# Side-chain edits in a helical minibinder

The starting design is a 76-residue, three-helix minibinder that lies against a polymerase nucleotidyl transferase domain-containing protein from Cyanobacteriota. All structures and binding effects described here come from computation, not measurement.

Target sequence: MNYLGSSTLTAQIPIAHGLMISGESLKKICQHWQIVELSLFGSILREDFNVDSDIDVLVEFAAAARITFFDLDVIEQQLSQLFNRPVDVVTKPAIQQSHNPIRRQNILANSKVIYEQR

Starting binder: RPLTRREKRRRLRNLKRRIVRNFMRMLFAGPNGLENVQAQLERTRREKAAKMDPAQKEVFKILQELYEEAKKAAAQ

Predicted structure:
Amino acid sequence: MNYLGSSTLTAQIPIAHGLMISGESLKKICQHWQIVELSLFGSILREDFNVDSDIDVLVEFAAAARITFFDLDVIEQQLSQLFNRPVDVVTKPAIQQSHNPIRRQNILANSKVIYEQR
Amino acid sequence: RPLTRREKRRRLRNLKRRIVRNFMRMLFAGPNGLENVQAQLERTRREKAAKMDPAQKEVFKILQELYEEAKKAAAQ
Repeated sequence: MNYLGSSTLTAQIPIAHGLMISGESLKKICQHWQIVELSLFGSILREDFNVDSDIDVLVEFAAAARITFFDLDVIEQQLSQLFNRPVDVVTKPAIQQSHNPIRRQNILANSKVIYEQR
Repeated sequence: RPLTRREKRRRLRNLKRRIVRNFMRMLFAGPNGLENVQAQLERTRREKAAKMDPAQKEVFKILQELYEEAKKAAAQ
């Protein structure tokens, strides 16, 4: 057993501002939708995050995934239930193609990965 | 049990708000926005058209209308 095996008994992942989520639930959502990387960005990672703040999530799907507009809505709803807060999903290609270099650099440089498929 | 009329309207309003927001984010994300939303509309039609409930059909029609308006604006 590697050292990480014993530490996986905690079902909760610390996020920010005392927020904790189920790591197993996050993994199930990501595996179902073929998400290979899921990151937090925006106000959740800053001190101005408050009760009215949405959680911004950056998602990269596997190349084979065939995600529709309605699938993105379901993913947002599932993640909103997991975080117990509204979640806005942004895809990684959409940010990488942004014409706003300040927004692109801020998001990519200041994101926190919370799920990554090996 | 089937949804009441009020529940159906609330579901449509909430679905419309979320889906249109995501559509607009994709449309304005970068220089390929128009191509990206077109590809997503076609994928959605191909993968979901037979399975859409009435609220999804209404929202999908709205997205198609928004796409055509965006295409027209880009041609100017």

All three binder helices gather around two aromatic target residues, F69 and F70. Helix 1 also offers arginines to the target's acidic D73, E76 and D88, while helix 2 runs past the target loop from R66 to T68. Throughout, residues numbered 65 or higher are the target's, and those with lower numbers are the binder's.

Each round edits the best design so far, called the template, and is compared with it.

## Round 1: L41R

L41, in helix 2, rests against the target's F69. What happens if it becomes arginine?

Predicted affinity falls sharply, and the variant cannot be placed reliably on the target. A likely reason is the cost of burying a charge beside an aromatic ring, where leucine fits easily. The template keeps L41.

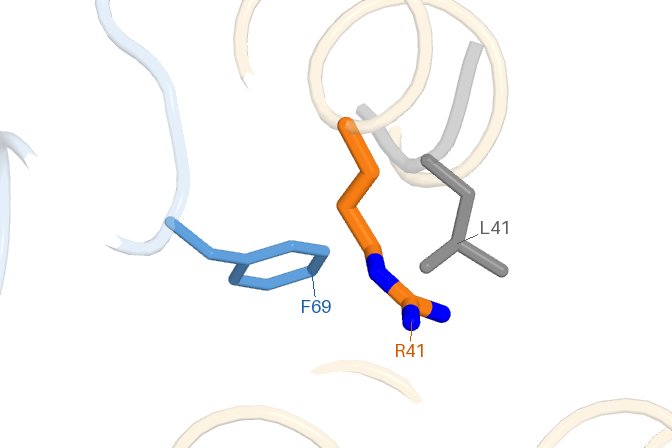
L41R is overlaid on the earlier design's pose near target F69, with the old side chain gray, the new one orange and the target blue. Only one of the repeated predictions is pictured each time, with dashes for its possible hydrogen bonds; some don't hold up in repeat predictions, and the text doesn't count them.

## Round 2: F23A

F23, in helix 1, also lies against F69. How does cutting its ring back to alanine affect binding?

Computed binding stays about level. A23 still reaches F69, and binder R43 picks up a contact with I67. Neighboring side chains may cover F69 well enough without the large ring. The edit is not kept.

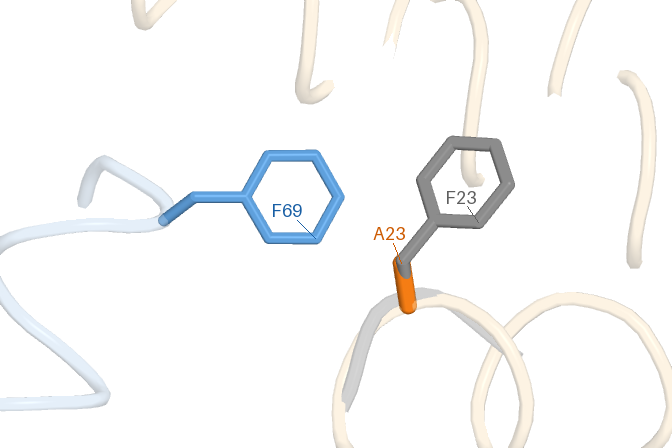
F23A is shown beside target F69.

## Round 3: R43L

R43, in helix 2, leans on R66 and T68, its positive charge close to that of R66. What does leucine do here?

The edit is predicted to strengthen binding greatly. L43 touches the same two residues, binder E47 gains a salt bridge to R66, and A29 gains a backbone hydrogen bond to H99, although I19 and L63 lose touch with F69. Leucine probably relieves charge repulsion while preserving the fit against the loop. R43L enters the template.

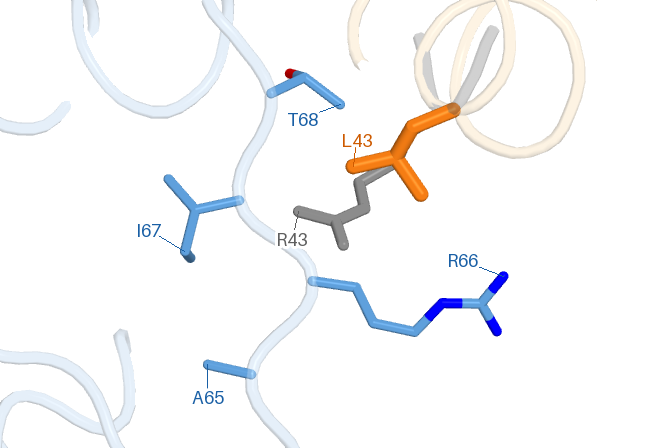
R43L is shown with target A65, R66, I67 and T68.

## Round 4: G30P

G30, in the loop after helix 1, only grazes Q97 and H99. How does proline fare in its place?

Computed binding goes down. P30 settles against H99, but the backbone hydrogen bond between A29 and H99 disappears. Proline permits far fewer backbone angles than glycine, so it may distort this turn. G30 stays.

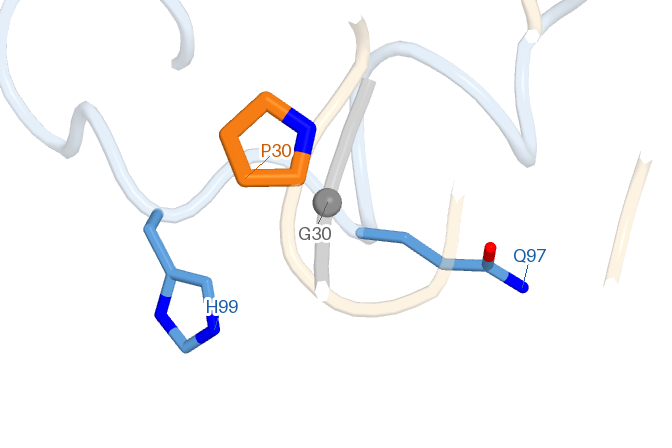
G30P is shown near target Q97 and H99.

## Round 5: A29Q

A29 ends helix 1, its backbone hydrogen-bonded to that of H99. What follows from lengthening it to glutamine?

Predicted affinity is essentially unchanged. Q29 keeps the backbone bond and adds contacts with A94 and S98. These may be worth too little to outweigh the cost of restraining a flexible side chain. The template retains alanine.

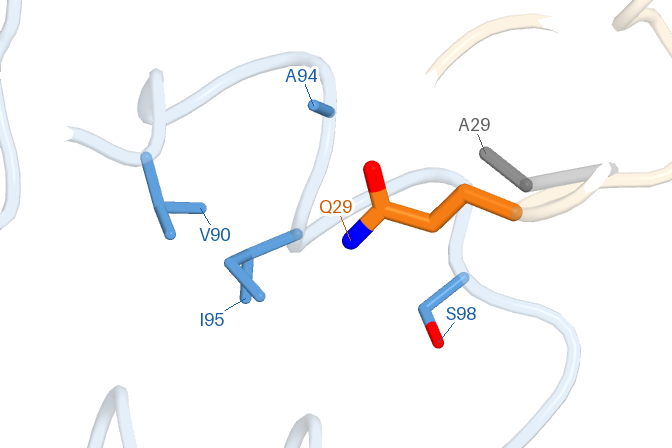
A29Q is shown with target V90, A94, I95 and S98.

## Round 6: R25Q

R25, in helix 1, forms a salt bridge with D88 on a target strand. What if neutral glutamine replaces it?

This edit is expected to hurt. Q25 makes no lasting contact with the target, presumably because it has neither the reach nor the charge to hold D88. R25 remains.

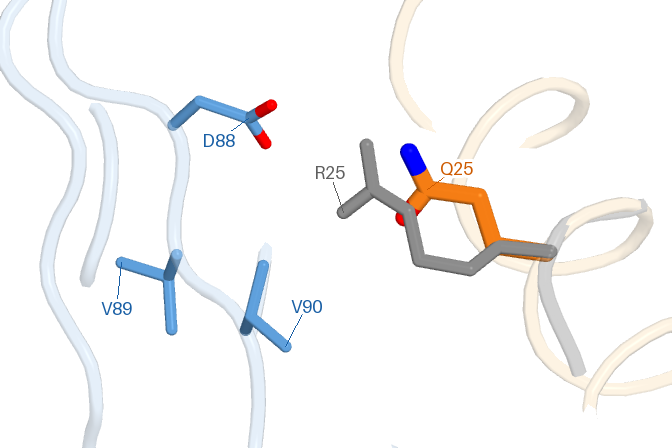
R25Q is shown opposite target D88, V89 and V90.

## Round 7: V59F

V59, in helix 3, sits against F70. What comes of enlarging it to phenylalanine?

Computed binding goes down steeply, and no dependable bound arrangement emerges. With no new contacts to inspect, the cause is uncertain, but a rigid ring may crowd F70 or the binder's own helices. The template keeps valine.

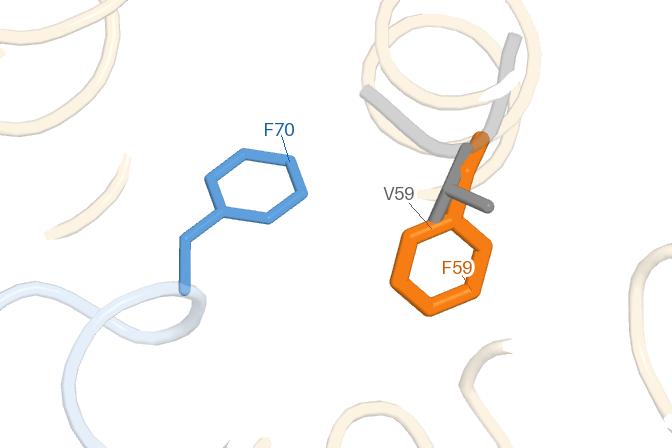
V59F is shown beside target F70.

## Round 8: N22H

N22, in helix 1, makes only glancing contact with F69, L72, E76 and V89. How does histidine compare?

Predicted affinity rises. H22 presses against F69 and L72 and hydrogen-bonds to E76, while binder I19 regains contact with F69. Histidine seems suited to this border between nonpolar and acidic surface, since it offers both a flat ring and polar nitrogens. N22H is carried forward.

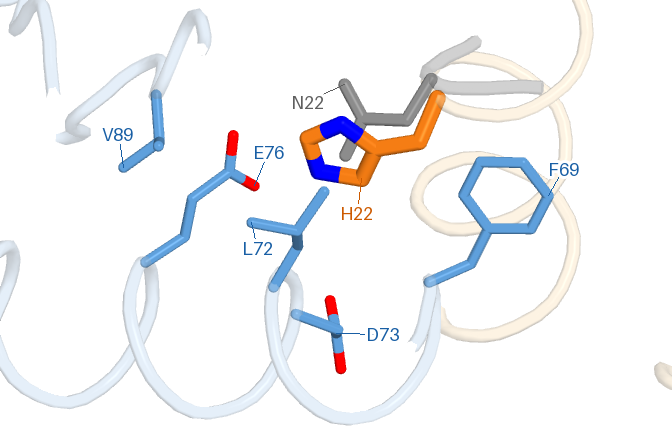
N22H is shown among target F69, L72, D73, E76 and V89.

## Round 9: K48Q

K48, in helix 2, touches T68 and forms a salt bridge with D71. What is the effect of glutamine?

Computed binding hardly moves. Q48 stays against T68 and hydrogen-bonds to both T68 and D71, which plausibly makes up for the lost charge pair. The template is unchanged.

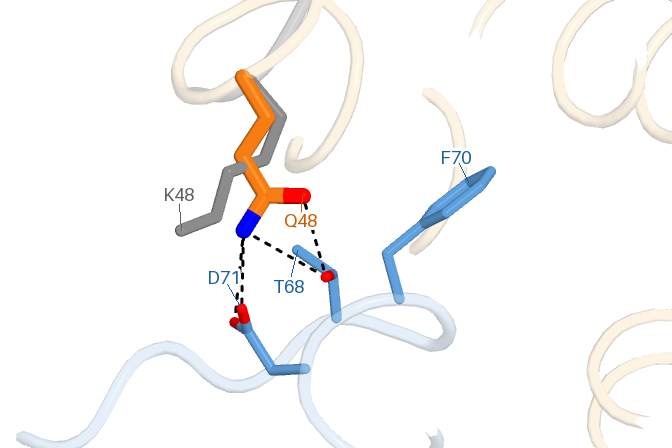
K48Q is shown with target T68, F70 and D71.

## Round 10: Q56G

Q56, in helix 3, lies alongside F70. What happens when glycine removes its side chain?

The edit is expected neither to help nor to hurt. G56 is left with only faint contact to F70, while binder N36 gains a hydrogen bond to Q97. Either the glutamine contributes little or the two changes offset each other. Q56 stays.

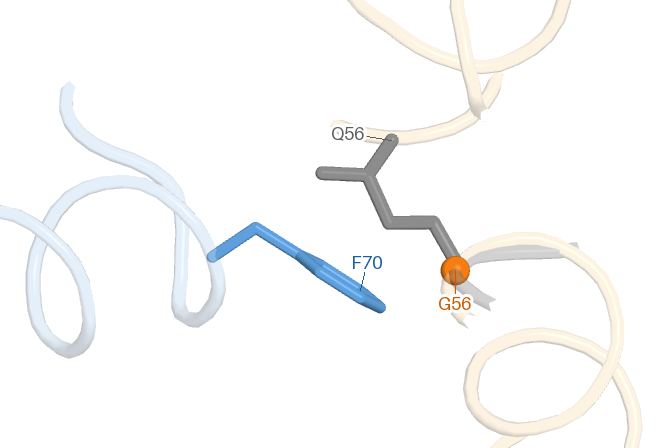
Q56G is shown near target F70.

## Round 11: E47Q

In the current template, E47 of helix 2 only brushes R66. Does neutralizing it to glutamine matter?

Predicted affinity holds about steady. Q47 skims R66, T68 and D71; elsewhere A29 gains contact with A94, and M52 loses contact with F70. The salt bridge seen at position 47 in round 3 therefore appears dispensable. The edit is set aside.

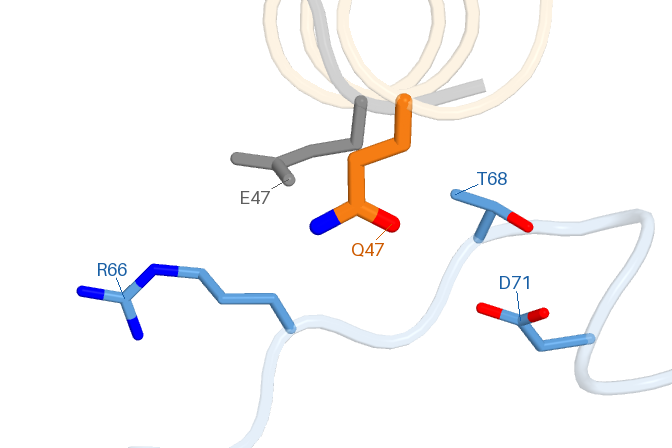
E47Q is shown with target R66, T68 and D71.

## Round 12: I19V

I19, in helix 1, contacts F69, F70 and D73. How does valine, one carbon smaller, perform?

There is little change in computed binding. V19 keeps F70 and D73 but no longer reaches F69. That contact has already come and gone in other rounds, suggesting it is marginal. I19 remains.

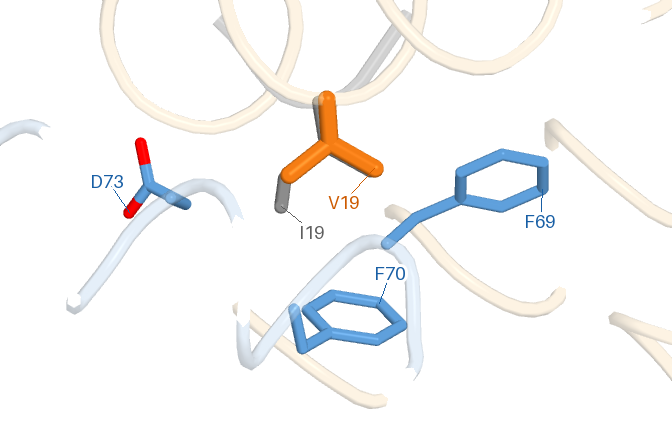
I19V is shown beside target F69, F70 and D73.

## Round 13: R21K and Q40N

R21, in helix 1, lies against D88 and forms a salt bridge with it. Q40, in helix 2, touches F69 and hydrogen-bonds to the backbone of I67 and F69. What happens when they become lysine and asparagine, respectively?

Together, the edits are predicted to strengthen binding. K21 bridges to both E76 and D88. N40 keeps the backbone bonds and fits against T68 as well as F69. Binder V37 and L41 gain contact with F69 as I19 loses it, and A29 meets A94.

Lysine may sit better between the two acids, and the shorter amide may draw helix 2 closer, but neither edit is tested alone. Both join the template.

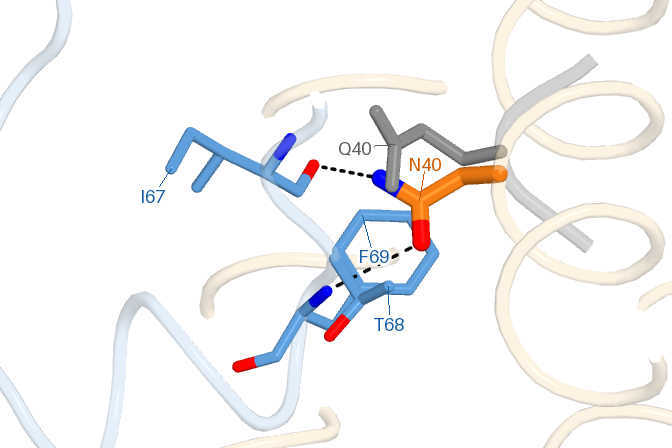
Q40N is shown with target I67, T68 and F69.

## Round 14: R25Y

R25 now pairs with D88 and also hydrogen-bonds to the backbone of V89. What does tyrosine make of this helix 1 site?

Predicted affinity falls. Y25 rests on V90 but makes neither polar interaction, and binder V37 loses contact with F69. Taken with round 6, this suggests that the site favors a long, positive side chain. Arginine is retained.

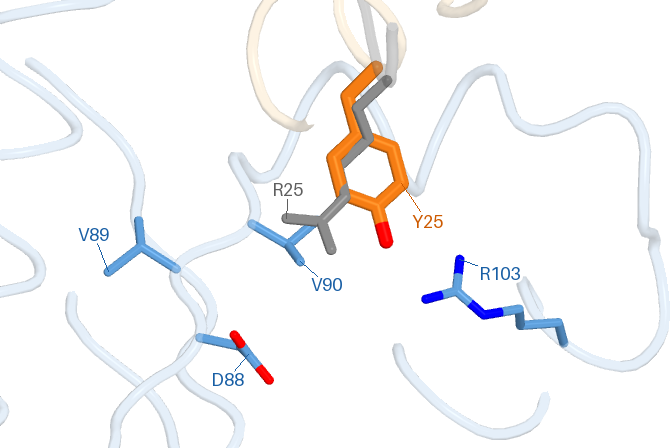
R25Y is shown with target D88, V89, V90 and R103.

## Round 15: K48Q

K48 still touches T68 and pairs with D71. How does glutamine fare now that the template carries K21 and N40?

Once again, computed binding is about the same. Q48 lies against T68 and hydrogen-bonds to T68 and D71, so a neutral polar group appears to serve as well as a charge in both backgrounds. The template keeps K48.

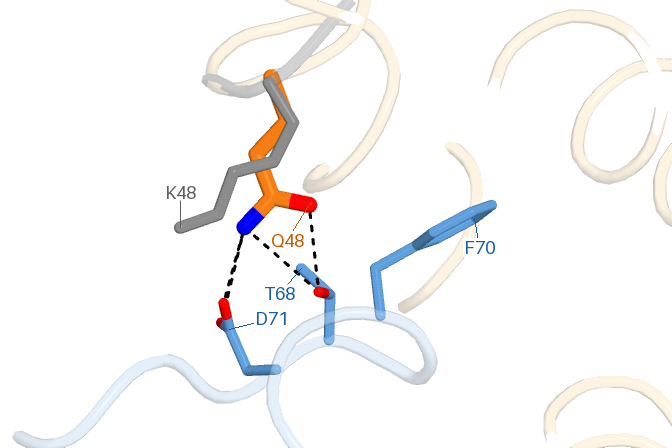
K48Q is shown beside target T68, F70 and D71.

## Round 16: L15M

L15, in helix 1, just reaches D73. Does the more flexible methionine make a difference?

Predicted affinity scarcely shifts. M15 has the same faint contact with D73, although binder E47 gains a salt bridge to R66. Position 15 is probably too peripheral for this swap to matter, and leucine stays.

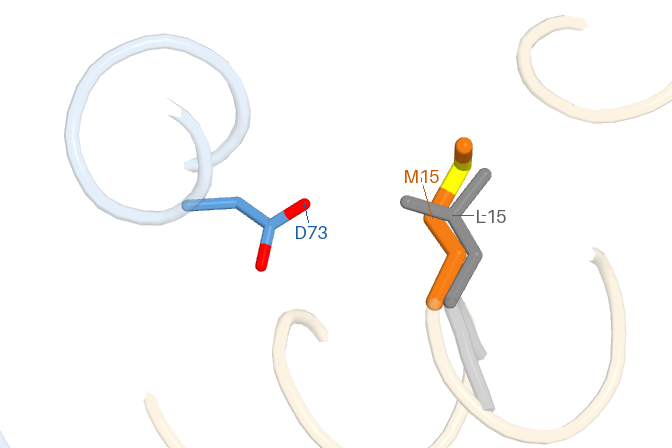
L15M is shown near target D73.

## Round 17: K21A and L43V

K21, in helix 1, forms salt bridges with E76 and D88, while L43, in helix 2, rests on R66 and T68. What results from shortening them to alanine and valine?

The pair is expected to hurt. A21 has no persistent target contact, whereas V43 still touches R66 and T68. Elsewhere, A29 gains a backbone hydrogen bond to S98, E47 pairs with R66, and L63 meets F70. Losing the lysine's salt bridges is a plausible cause, but valine's share cannot be separated out. Neither edit is kept.

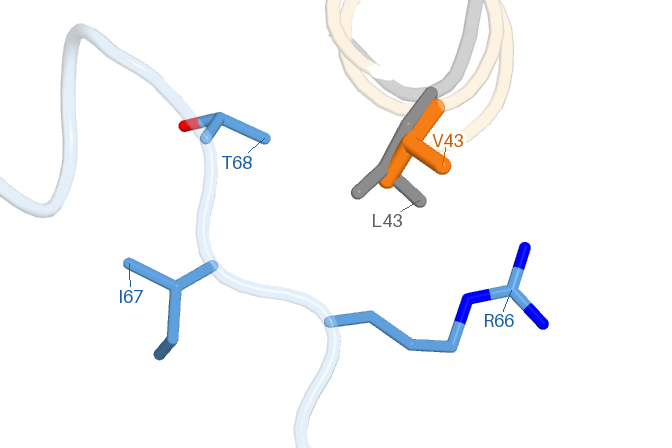
L43V is shown with target R66, I67 and T68.

## The final design

The best design is the template from round 13, carrying R21K, N22H, Q40N and R43L. Its predicted affinity is far above that of the start, and its interface is modelled with confidence.

Final binder: RPLTRREKRRRLRNLKRRIVKHFMRMLFAGPNGLENVQANLELTRREKAAKMDPAQKEVFKILQELYEEAKKAAAQ

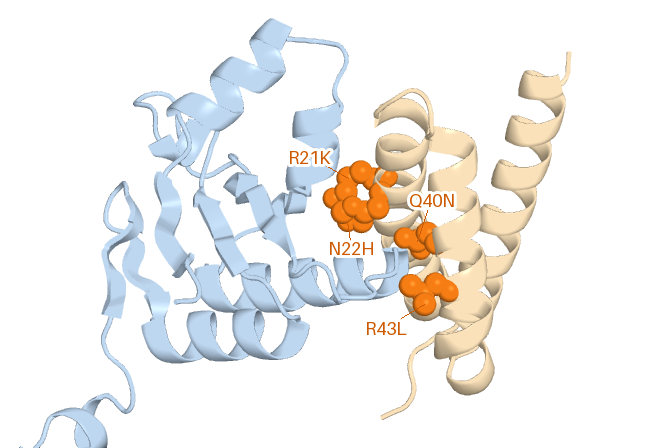
The whole final complex is shown with the target pale blue, the binder pale orange and the side chains that differ from the start as orange spheres.

## What this target wants from a binder

The predictions favor a snug, mostly nonpolar cover over the target's two phenylalanines. Binder F23, M26, V37 and L41 surround F69, while I19, T44, M52, Q56, V59 and F60 surround F70. Smaller side chains are tolerated individually at 19, 23 and 56, but arginine at 41 and phenylalanine at 59 bring the largest computed losses.

Along helix 1, they favor positive side chains facing the target's acids: lysine at 21 between E76 and D88, and arginine at 25 against D88. Histidine at 22 suits the boundary between L72 and E76. Along helix 2, they favor uncharged leucine at 43 beside R66, and a short amide at 40 that bonds to the target backbone. The support for K21 and N40 comes from their use together.

Positions 15, 29, 47 and 48 accept the substitutions tried with little predicted effect. The features to avoid are charge or excess bulk within the nonpolar cover, a positive residue at 43, neutral replacements for R25, proline at 30, and the combined shortening of K21 and L43.